The target was an Immunity protein 35 domain-containing protein from Eubacteriales, or possibly one domain of it. Its binding site spanned a helical stretch rich in aromatic side chains, neighboring strands and loops, and several acidic residues. The starting binder was a helical minibinder of 88 residues. All structures and binding outcomes described here came from computational prediction, not from experiment.

Target sequence: MEMLDFNTACEMAKKNLVKQEYKNGIDGIYDLGDKWLFFGRMFDIGVPDYGNTPITIDKDTGEIADYPLSDVDNFDRYYVAEEIRIPKEFEIVD

Starting binder sequence: DDIIEELRALVERLRKLLKEMQEAEEEEDETKDDELAYLVERIREAIEEAEEGEGDEAYEEFASSREFRPYRRLVEQLVEFIAERRAQ

Predicted structure:
């Protein structure tokens, strides 16, 4: 019973993404099973975020890692992943 | 409908090409880099057309669907990936 709390994971993800220059915070959340997948947003809503690379947070350890989608194994896992609604306090305000 | 099937074929080709490039571990292949850039551009143009509302209703629905939406993220990432490879 040492799984990371989801709201705590969102706080960790936002902090990490903003540190990486995704200053607008969390733009998407997906469930990979053993990890949560978080997309950030560098530009204002409605502008393409070229080069945007998501991160994962391990549900058990809290380990954060980049998750490049150009790696086909990563993309395949993302493709079938269930989207999770971003909690209100973490939604990007336009 | 023919446009939707063409887009499905393009994303399938993109995925297969990325897999081939990932498994090869050899020096850059100019032909594969050119094909990658072509596929990314074609898919990006289709996304822009759907967002501007110039496609038909079925096309716009497909472009925002669960089937296609993950490829939107992939293409956005690949634009910079391609630019970095060409700068080398």
């Amino acid at each position: 019973m040492e799984m990371l709390d989801f709201n705590t994971a969102c706080e960790m993800a936002k902090k990490n993404l903003v540190k990486q220059e995704y200053k607008n915070g969390i733009d998407g959340i997906y469930d990979l099973g053993d990890k949560w997948l978080f997309f950030g947003r560098m530009f204002d809503i409605g502008v393409p975020d070229y080069g945007n690379t998501p991160i994962t947070i391990d549900k058990d350890t809290g380990e954060i890692a980049d998750y490049p989608l150009s790696d086909v194994d990563n993309f395949d896992r993302y493709y079938v992943a269930e989207e999770i609604r971003i909690p209100k306090e973490f939604e990007i305000v336009d | 409908d023919d446009i939707i099937e063409e887009l499905r074929a393009l994303v399938e080709r993109l995925r297969k090409l990325l897999k081939e490039m990932q498994e090869a571990e050899e020096e850059e292949d100019e032909t594969k880099d050119d094909e990658l850039a072509y596929l990314v551009e074609r898919i990006r143009e289709a996304i822009e057309e759907a967002e501007e509302g110039e496609g038909d209703e079925a096309y716009e629905e497909f472009a925002s669907s669960r089937e296609f939406r993950p490829y939107r993220r992939l293409v956005e990432q690949l634009v910079e990936f391609i630019a970095e490879r060409r700068a080398q």

The binder's fourth helix initially supplied most of the interface. Its Pro70, Tyr71 and Leu74 lay against target Phe75, its Arg73 paired with target Asp27, and its Gln77 hydrogen-bonded to the backbone of target loops. The first helix contributed Arg15 and Gln22, and the second Arg44. Each candidate carried mutations in the binder and was compared with the working design, the best up to that point.

The first candidate, Pro70 to Ala with Arg73 to Ile, was a poorer predicted binder. Ala70 kept the proline's contacts with target Phe75, Tyr78 and Tyr79. Ile73 still met target Phe39 and reached Leu69, but it left Tyr78 and had no charge to pair with Asp27. That lost salt bridge was a plausible cost, although the mutations were not separated.

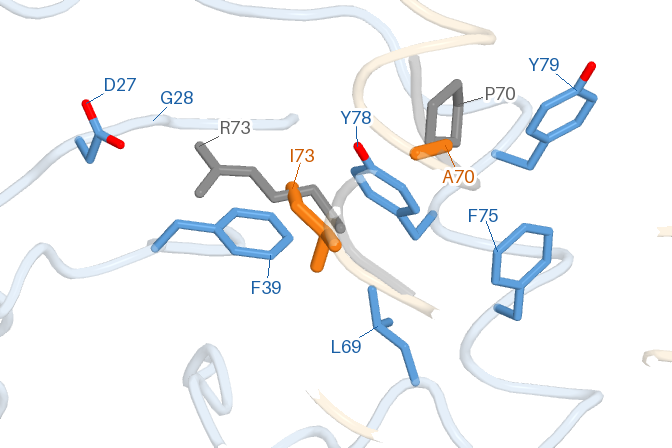
Binder Arg73 to Ile and Pro70 to Ala near target Asp27, Phe39, Phe75 and Tyr78, with old side chains gray, new ones orange and target residues blue. Each close-up shows one of several predicted models, with close polar atoms joined by dashes; a bond that most other predictions lack is treated as absent in the text.

Combining Arg44 to Leu, Arg73 to Met and Leu74 to Trp was computed to be highly unfavorable. The complex could not be modeled reliably, so new contacts were unknown. The mutations removed the groups that bonded to target Tyr50 and Asp27, and placed a bulky indole where leucine had fitted against target Leu69 and Phe75.

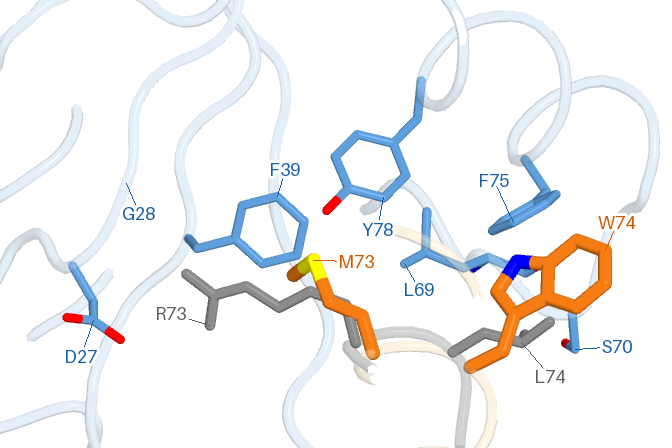
Binder Arg73 to Met and Leu74 to Trp, overlaid on the earlier pose, near target Asp27, Phe39, Leu69 and Phe75.

A candidate carrying Tyr71 to Glu, Leu74 to Met and Gln77 to Ile ranked far lower, with no dependable binding arrangement. Glutamate put a charge where a ring had met target Phe75 and Tyr79. Isoleucine lacked the amide that had bonded to the backbone of target Asn52, Leu69 and Ser70. Either change could have contributed, as could the more flexible methionine.

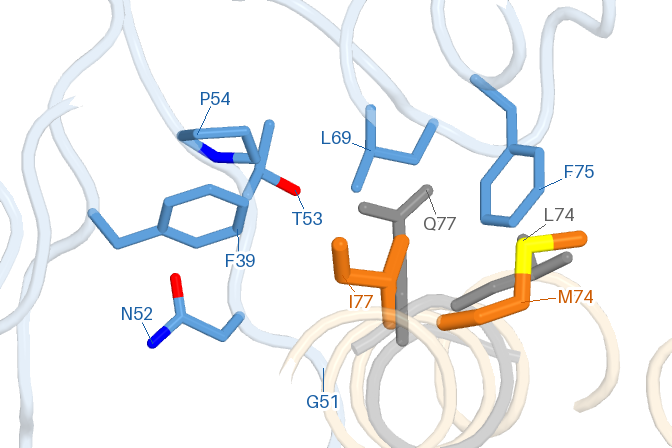
Binder Gln77 to Ile and Leu74 to Met near target Asn52, Thr53, Leu69 and Phe75.

Gln22 to Asp with Leu74 to Asn was greatly inferior by the score, and the binder's placement was uncertain. Asparagine probably suited the nonpolar surface of target Leu69 and Phe75 poorly. Aspartate could not donate the glutamine's hydrogen bond to the target Val72 backbone, and it risked repulsion from target Asp71.

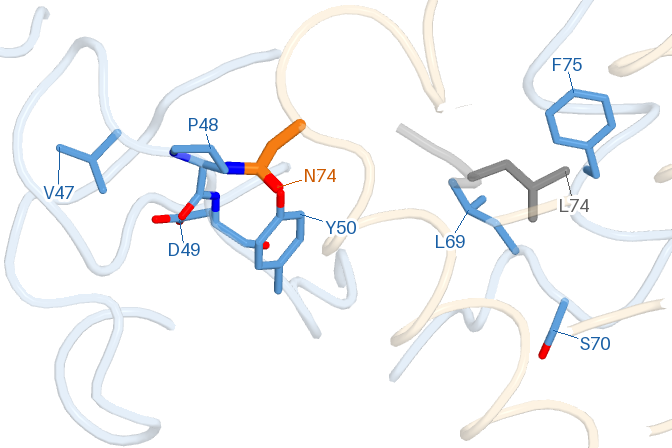
Binder Leu74 to Asn, overlaid on the earlier pose, near target Leu69, Ser70 and Phe75.

Together, Val40 to Ile, Pro70 to Val and Gln77 to Asn gave a much better predicted binder, which became the working design. Position 40, in the second helix, had no consistent target contact either way. Val70 gave up target Phe75 but stayed against Tyr78 and Tyr79, and its backbone, now with the NH that proline lacks, hydrogen-bonded to Tyr78. The shorter Asn77 kept the bonds to the backbone of target Asn52 and Leu69, exchanging the one to Ser70 for one to Thr53. In the first helix, binder Arg15 and Leu18 gained contact with target Phe75, and Lys19 with Val72. The binder seemed to have reseated itself, though no single mutation could be credited.

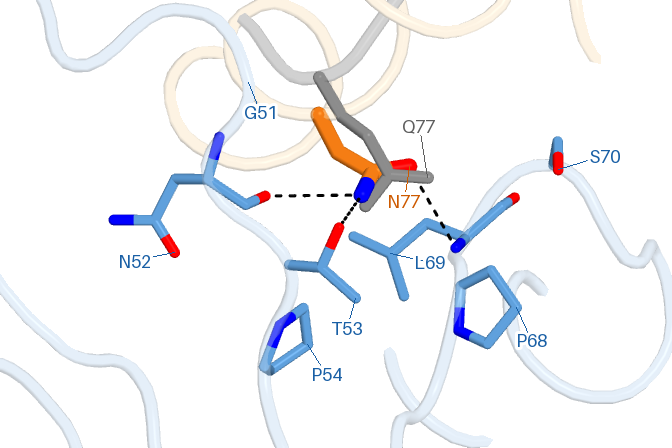
Binder Gln77 to Asn near target Asn52, Thr53, Leu69 and Ser70.

Against this new working design, Arg73 to Ala with Val79 to Leu ranked far lower and yielded no trustworthy complex. Arg73 had bonded to target Asp27 and Tyr30 while lying against Phe39 and Tyr78, a role that a methyl group could hardly fill. The effect of enlarging Val79 beside target Tyr50 remained unresolved.

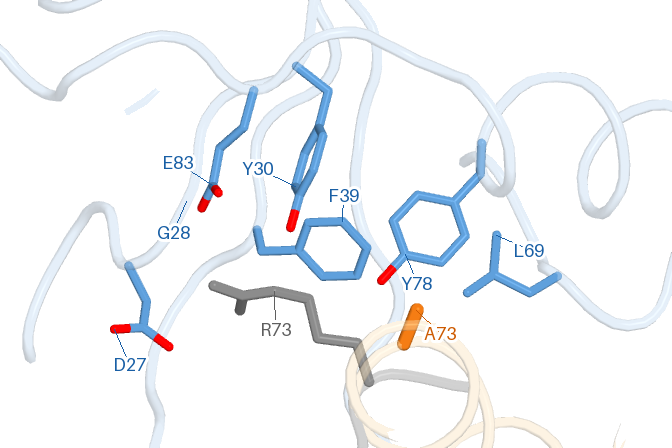
Binder Arg73 to Ala, overlaid on the earlier pose, near target Asp27, Tyr30, Phe39 and Tyr78.

Arg73 to Ile with Leu74 to Met was a much poorer predicted binder. Of the arginine's partners on the target, Ile73 retained only Phe39. Met74 touched target Phe75 but no longer Leu69 or Tyr78, and binder Val70 lost its backbone bond. Hydrophobic character alone apparently could not replace the arginine's polar tip and the leucine's branched shape.

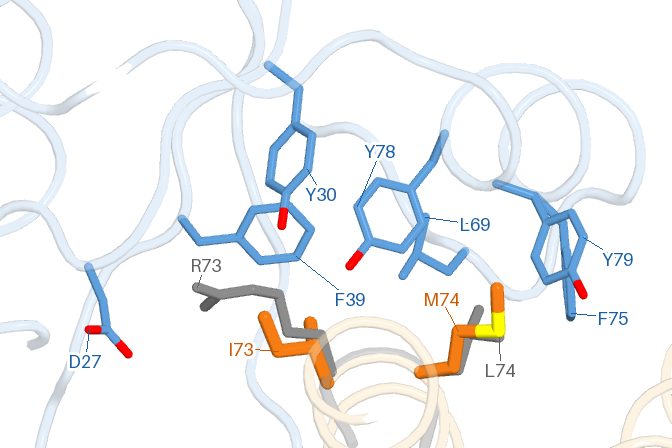
Binder Arg73 to Ile and Leu74 to Met near target Asp27, Phe39, Leu69 and Phe75.

The combination of Val70 to Pro, Leu78 to Asn and Glu80 to His was computed to be strongly unfavorable. Proline regained target Phe75 but forfeited the backbone bond to Tyr78, while Asn78 and His80 stayed against target Ser70 and Gly51, respectively. The first helix formed some new contacts, but binder Arg15 lost target Phe75 and Asp76, and Lys19 lost Val72. This partial reversal of the earlier reseating was consistent with valine suiting position 70 better.

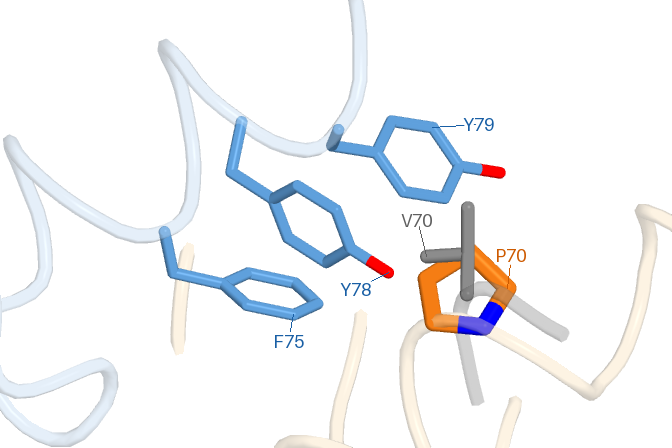
Binder Val70 to Pro beside target Phe75, Tyr78 and Tyr79.

With Leu18 to Tyr, Arg69 to Val and Arg72 to Glu, the candidate was far inferior by the score, and its docking was unresolved. Tyrosine may have been too large for the leucine's place against target Ser70 and Phe75. Binder Arg69 had paired with target Glu83, whereas Arg72 had no lasting contact. Replacing both also made the binder more negative near an acidic site.

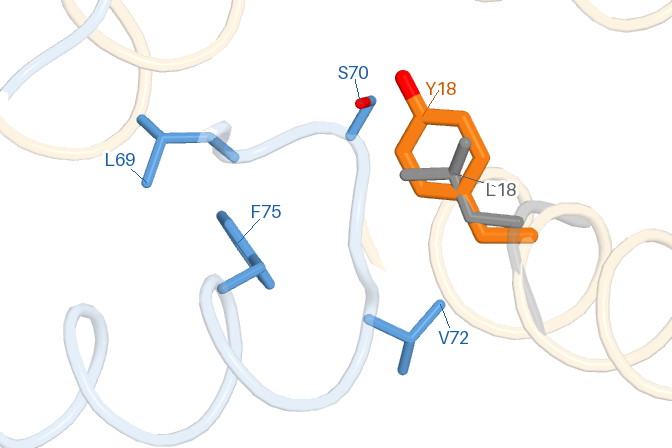
Binder Leu18 to Tyr near target Ser70, Val72 and Phe75.

Arg73 to Ala with Asn77 to Ala ranked much lower. Ala73 only grazed target Leu69, and Ala77 made no persistent contact, so the bonds to target Asp27, Tyr30, Asn52, Thr53 and Leu69 disappeared. Binder Val70 and Tyr71 lost hydrogen bonds as well, suggesting that the replaced side chains had helped hold the whole helix in position.

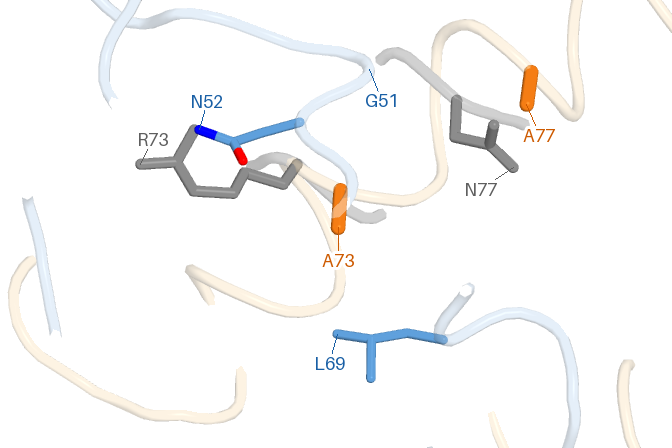
Binder Arg73 to Ala and Asn77 to Ala, with the old binder overlaid on the new pose, near target Gly51, Asn52 and Leu69.

Ile3 to Glu with Glu80 to Gly was computed to be favorable, and both mutations were carried forward. Position 3, at the start of the first helix, made no regular target contact before or after. Gly80 merely brushed target Gly51, against which the glutamate had rested. The contacts did not explain the gain, although removing a negative charge near target Asp49 might have helped.

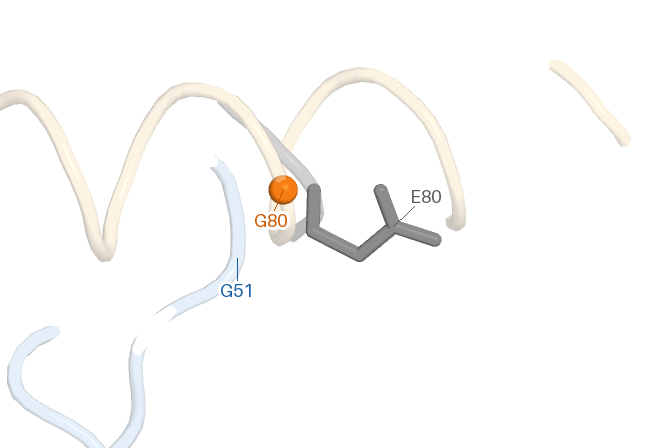
Binder Glu80 to Gly beside target Gly51.

The next candidate, Arg15 to Lys with Arg69 to Thr, was inferior by the score. Lys15 preserved both the contact with target Phe75 and the salt bridge to Asp76. Thr69 gave up the salt bridge to target Glu83 and only skimmed Tyr30 and Tyr78. That was the more visible loss, but lysine's lack of a flat guanidinium group could also have mattered.

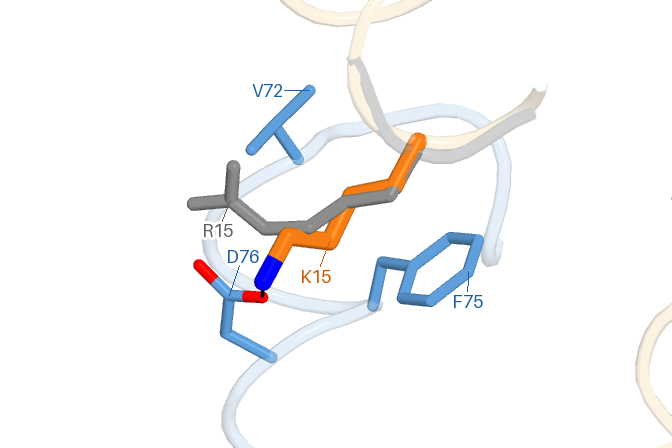
Binder Arg15 to Lys near target Val72, Phe75 and Asp76.

Leu18 to Met, Gln22 to Leu and Arg69 to Met together made a poorer predicted binder. Met18 added target Val72 to the leucine's contacts. Leu22 still touched Val72 but could not bond to its backbone, Met69 could not pair with target Glu83, and binder Lys19 lost hold of Val72. The added nonpolar contact seemed insufficient to offset these losses.

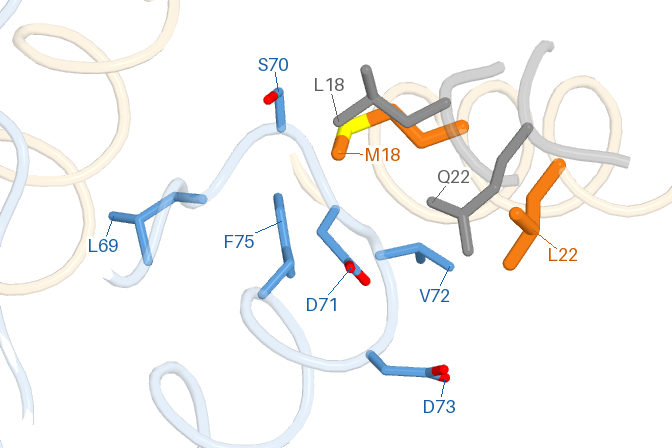
Binder Leu18 to Met and Gln22 to Leu near target Ser70, Asp71, Val72 and Phe75.

Arg44 to Leu with Arg73 to Asp ranked lower. Leu44 scarcely reached target Tyr50, against which the arginine had lain. Asp73 stayed against target Phe39 and hydrogen-bonded to Tyr78, but lost Asp27 and Tyr30. The charge reversal ended a close approach to the positive target Arg41, yet any benefit apparently did not cover the lost contacts, which included the backbone bond of binder Val70.

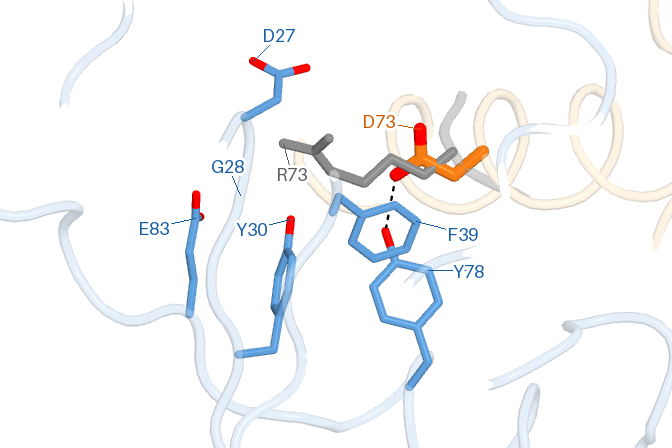
Binder Arg73 to Asp near target Asp27, Tyr30, Phe39 and Tyr78.

A candidate with Gln22 to Val, Arg44 to Trp and Arg66 to Phe was computed to be unfavorable. Trp44 touched target Pro48 as well as Tyr50, but the short Val22 fell away from target Asp71 and Val72. Phe66, in the fourth helix, lay against target Glu83 instead of bonding to the Ala81 backbone. The new rings were probably inadequate compensation for the lost hydrogen bonds.

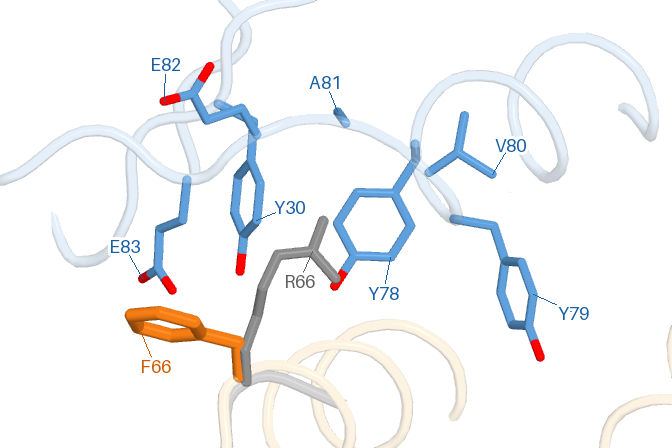
Binder Arg66 to Phe near target Ala81 and Glu83.

Arg69 to Thr with Glu76 to Asn ranked higher and became the working design. Asn76 lost the glutamate's salt bridge to target Arg41 and its bond to the Asp49 backbone. However, it kept the main-chain bond to target Gly51 and rested against both Asp49 and Tyr50, while binder Arg44 hydrogen-bonded to Tyr50. Thr69 again released target Glu83, but this time binder Arg66 took over the salt bridge. Because Thr69 had also appeared in a lower-ranked candidate, the neutral amide beside the acidic Asp49 was the likelier source of the gain, though it was never tested alone.

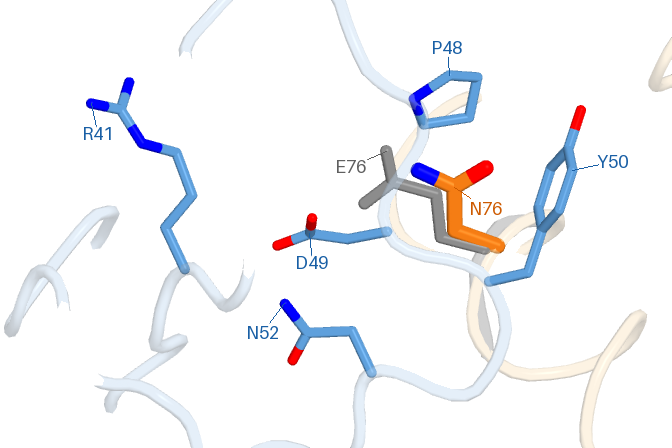
Binder Glu76 to Asn near target Arg41, Asp49 and Tyr50.

Leu18 to Ile with Arg73 to Phe was a far poorer predicted binder, for which no reliable complex emerged. Phenylalanine might have suited the surrounding target rings of Tyr30, Phe39 and Tyr78, but it could not reproduce the arginine's bonds to Asp27 and Tyr30. Isoleucine's different branching may also have disturbed the fit against target Ser70 and Phe75.

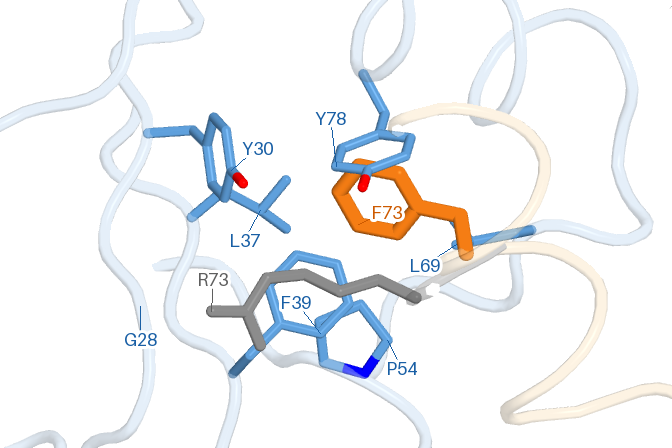
Binder Arg73 to Phe, overlaid on the earlier pose, near target Tyr30, Phe39 and Tyr78.

Arg15 to Phe with Lys19 to Ala was inferior by the score. Phe15 touched target Val72, Phe75 and Asp76, but offered the aspartate no countercharge. Ala19 made only slight contact with target Val72, where the long lysine had rested. Both charge and reach may therefore have mattered on this face of the first helix.

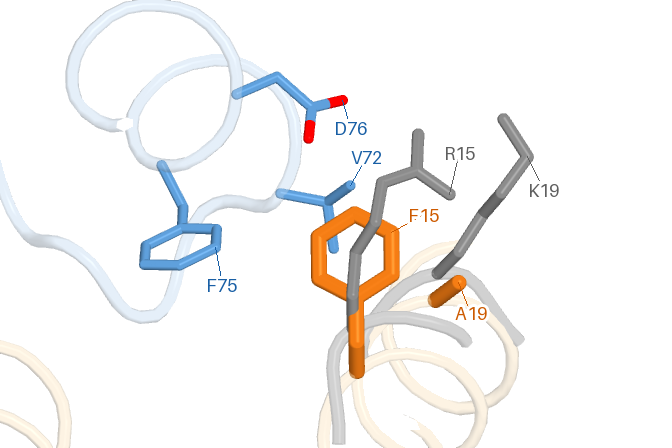
Binder Arg15 to Phe and Lys19 to Ala near target Val72, Phe75 and Asp76.

The best design overall thus carried Ile3 to Glu, Val40 to Ile, Arg69 to Thr, Pro70 to Val, Glu76 to Asn, Gln77 to Asn and Glu80 to Gly. It ranked far higher than the starting binder, and its interface was predicted with confidence.

Final binder sequence: DDEIEELRALVERLRKLLKEMQEAEEEEDETKDDELAYLIERIREAIEEAEEGEGDEAYEEFASSREFTVYRRLVNNLVGFIAERRAQ

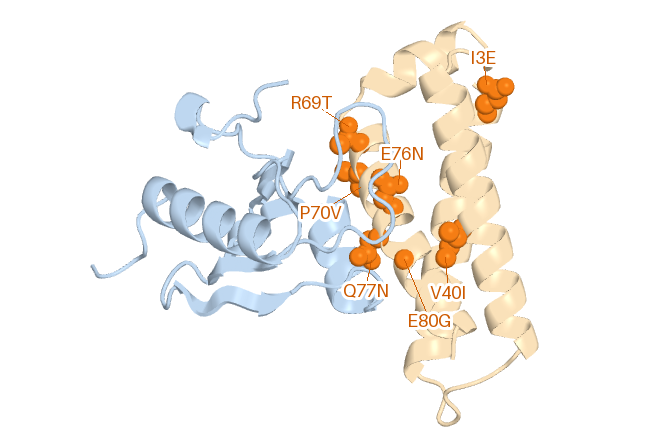
The whole final complex, with the target pale blue, the binder pale orange and side chains that differ from the start as orange spheres.

The predictions favored a fourth helix that combined close nonpolar fit with well-placed polar groups. Arginine at binder position 73 bonded to target Asp27 and Tyr30 while lying against Phe39 and Tyr78, and leucine at 74 fitted against target Leu69 and Phe75. Every candidate that replaced either ranked lower, though always with other mutations present. The favored helix also offered valine at 70 and tyrosine at 71 to target Tyr78 and Tyr79, and short, neutral amides at 76 and 77 to the target loop from Asp49 to Thr53.

Around this core, the predictions favored binder Arg15 against target Phe75 and Asp76, Leu18 against Ser70 and Phe75, and Lys19 and Gln22 against Val72. Binder Arg44 engaged target Tyr50, and Arg66 served target Glu83 once Arg69 was gone. The changes to avoid, as far as these combined mutations showed, were proline at binder position 70, any reshaping of Leu74, and nonpolar replacements for the bonding side chains at 15, 22, 73 and 77.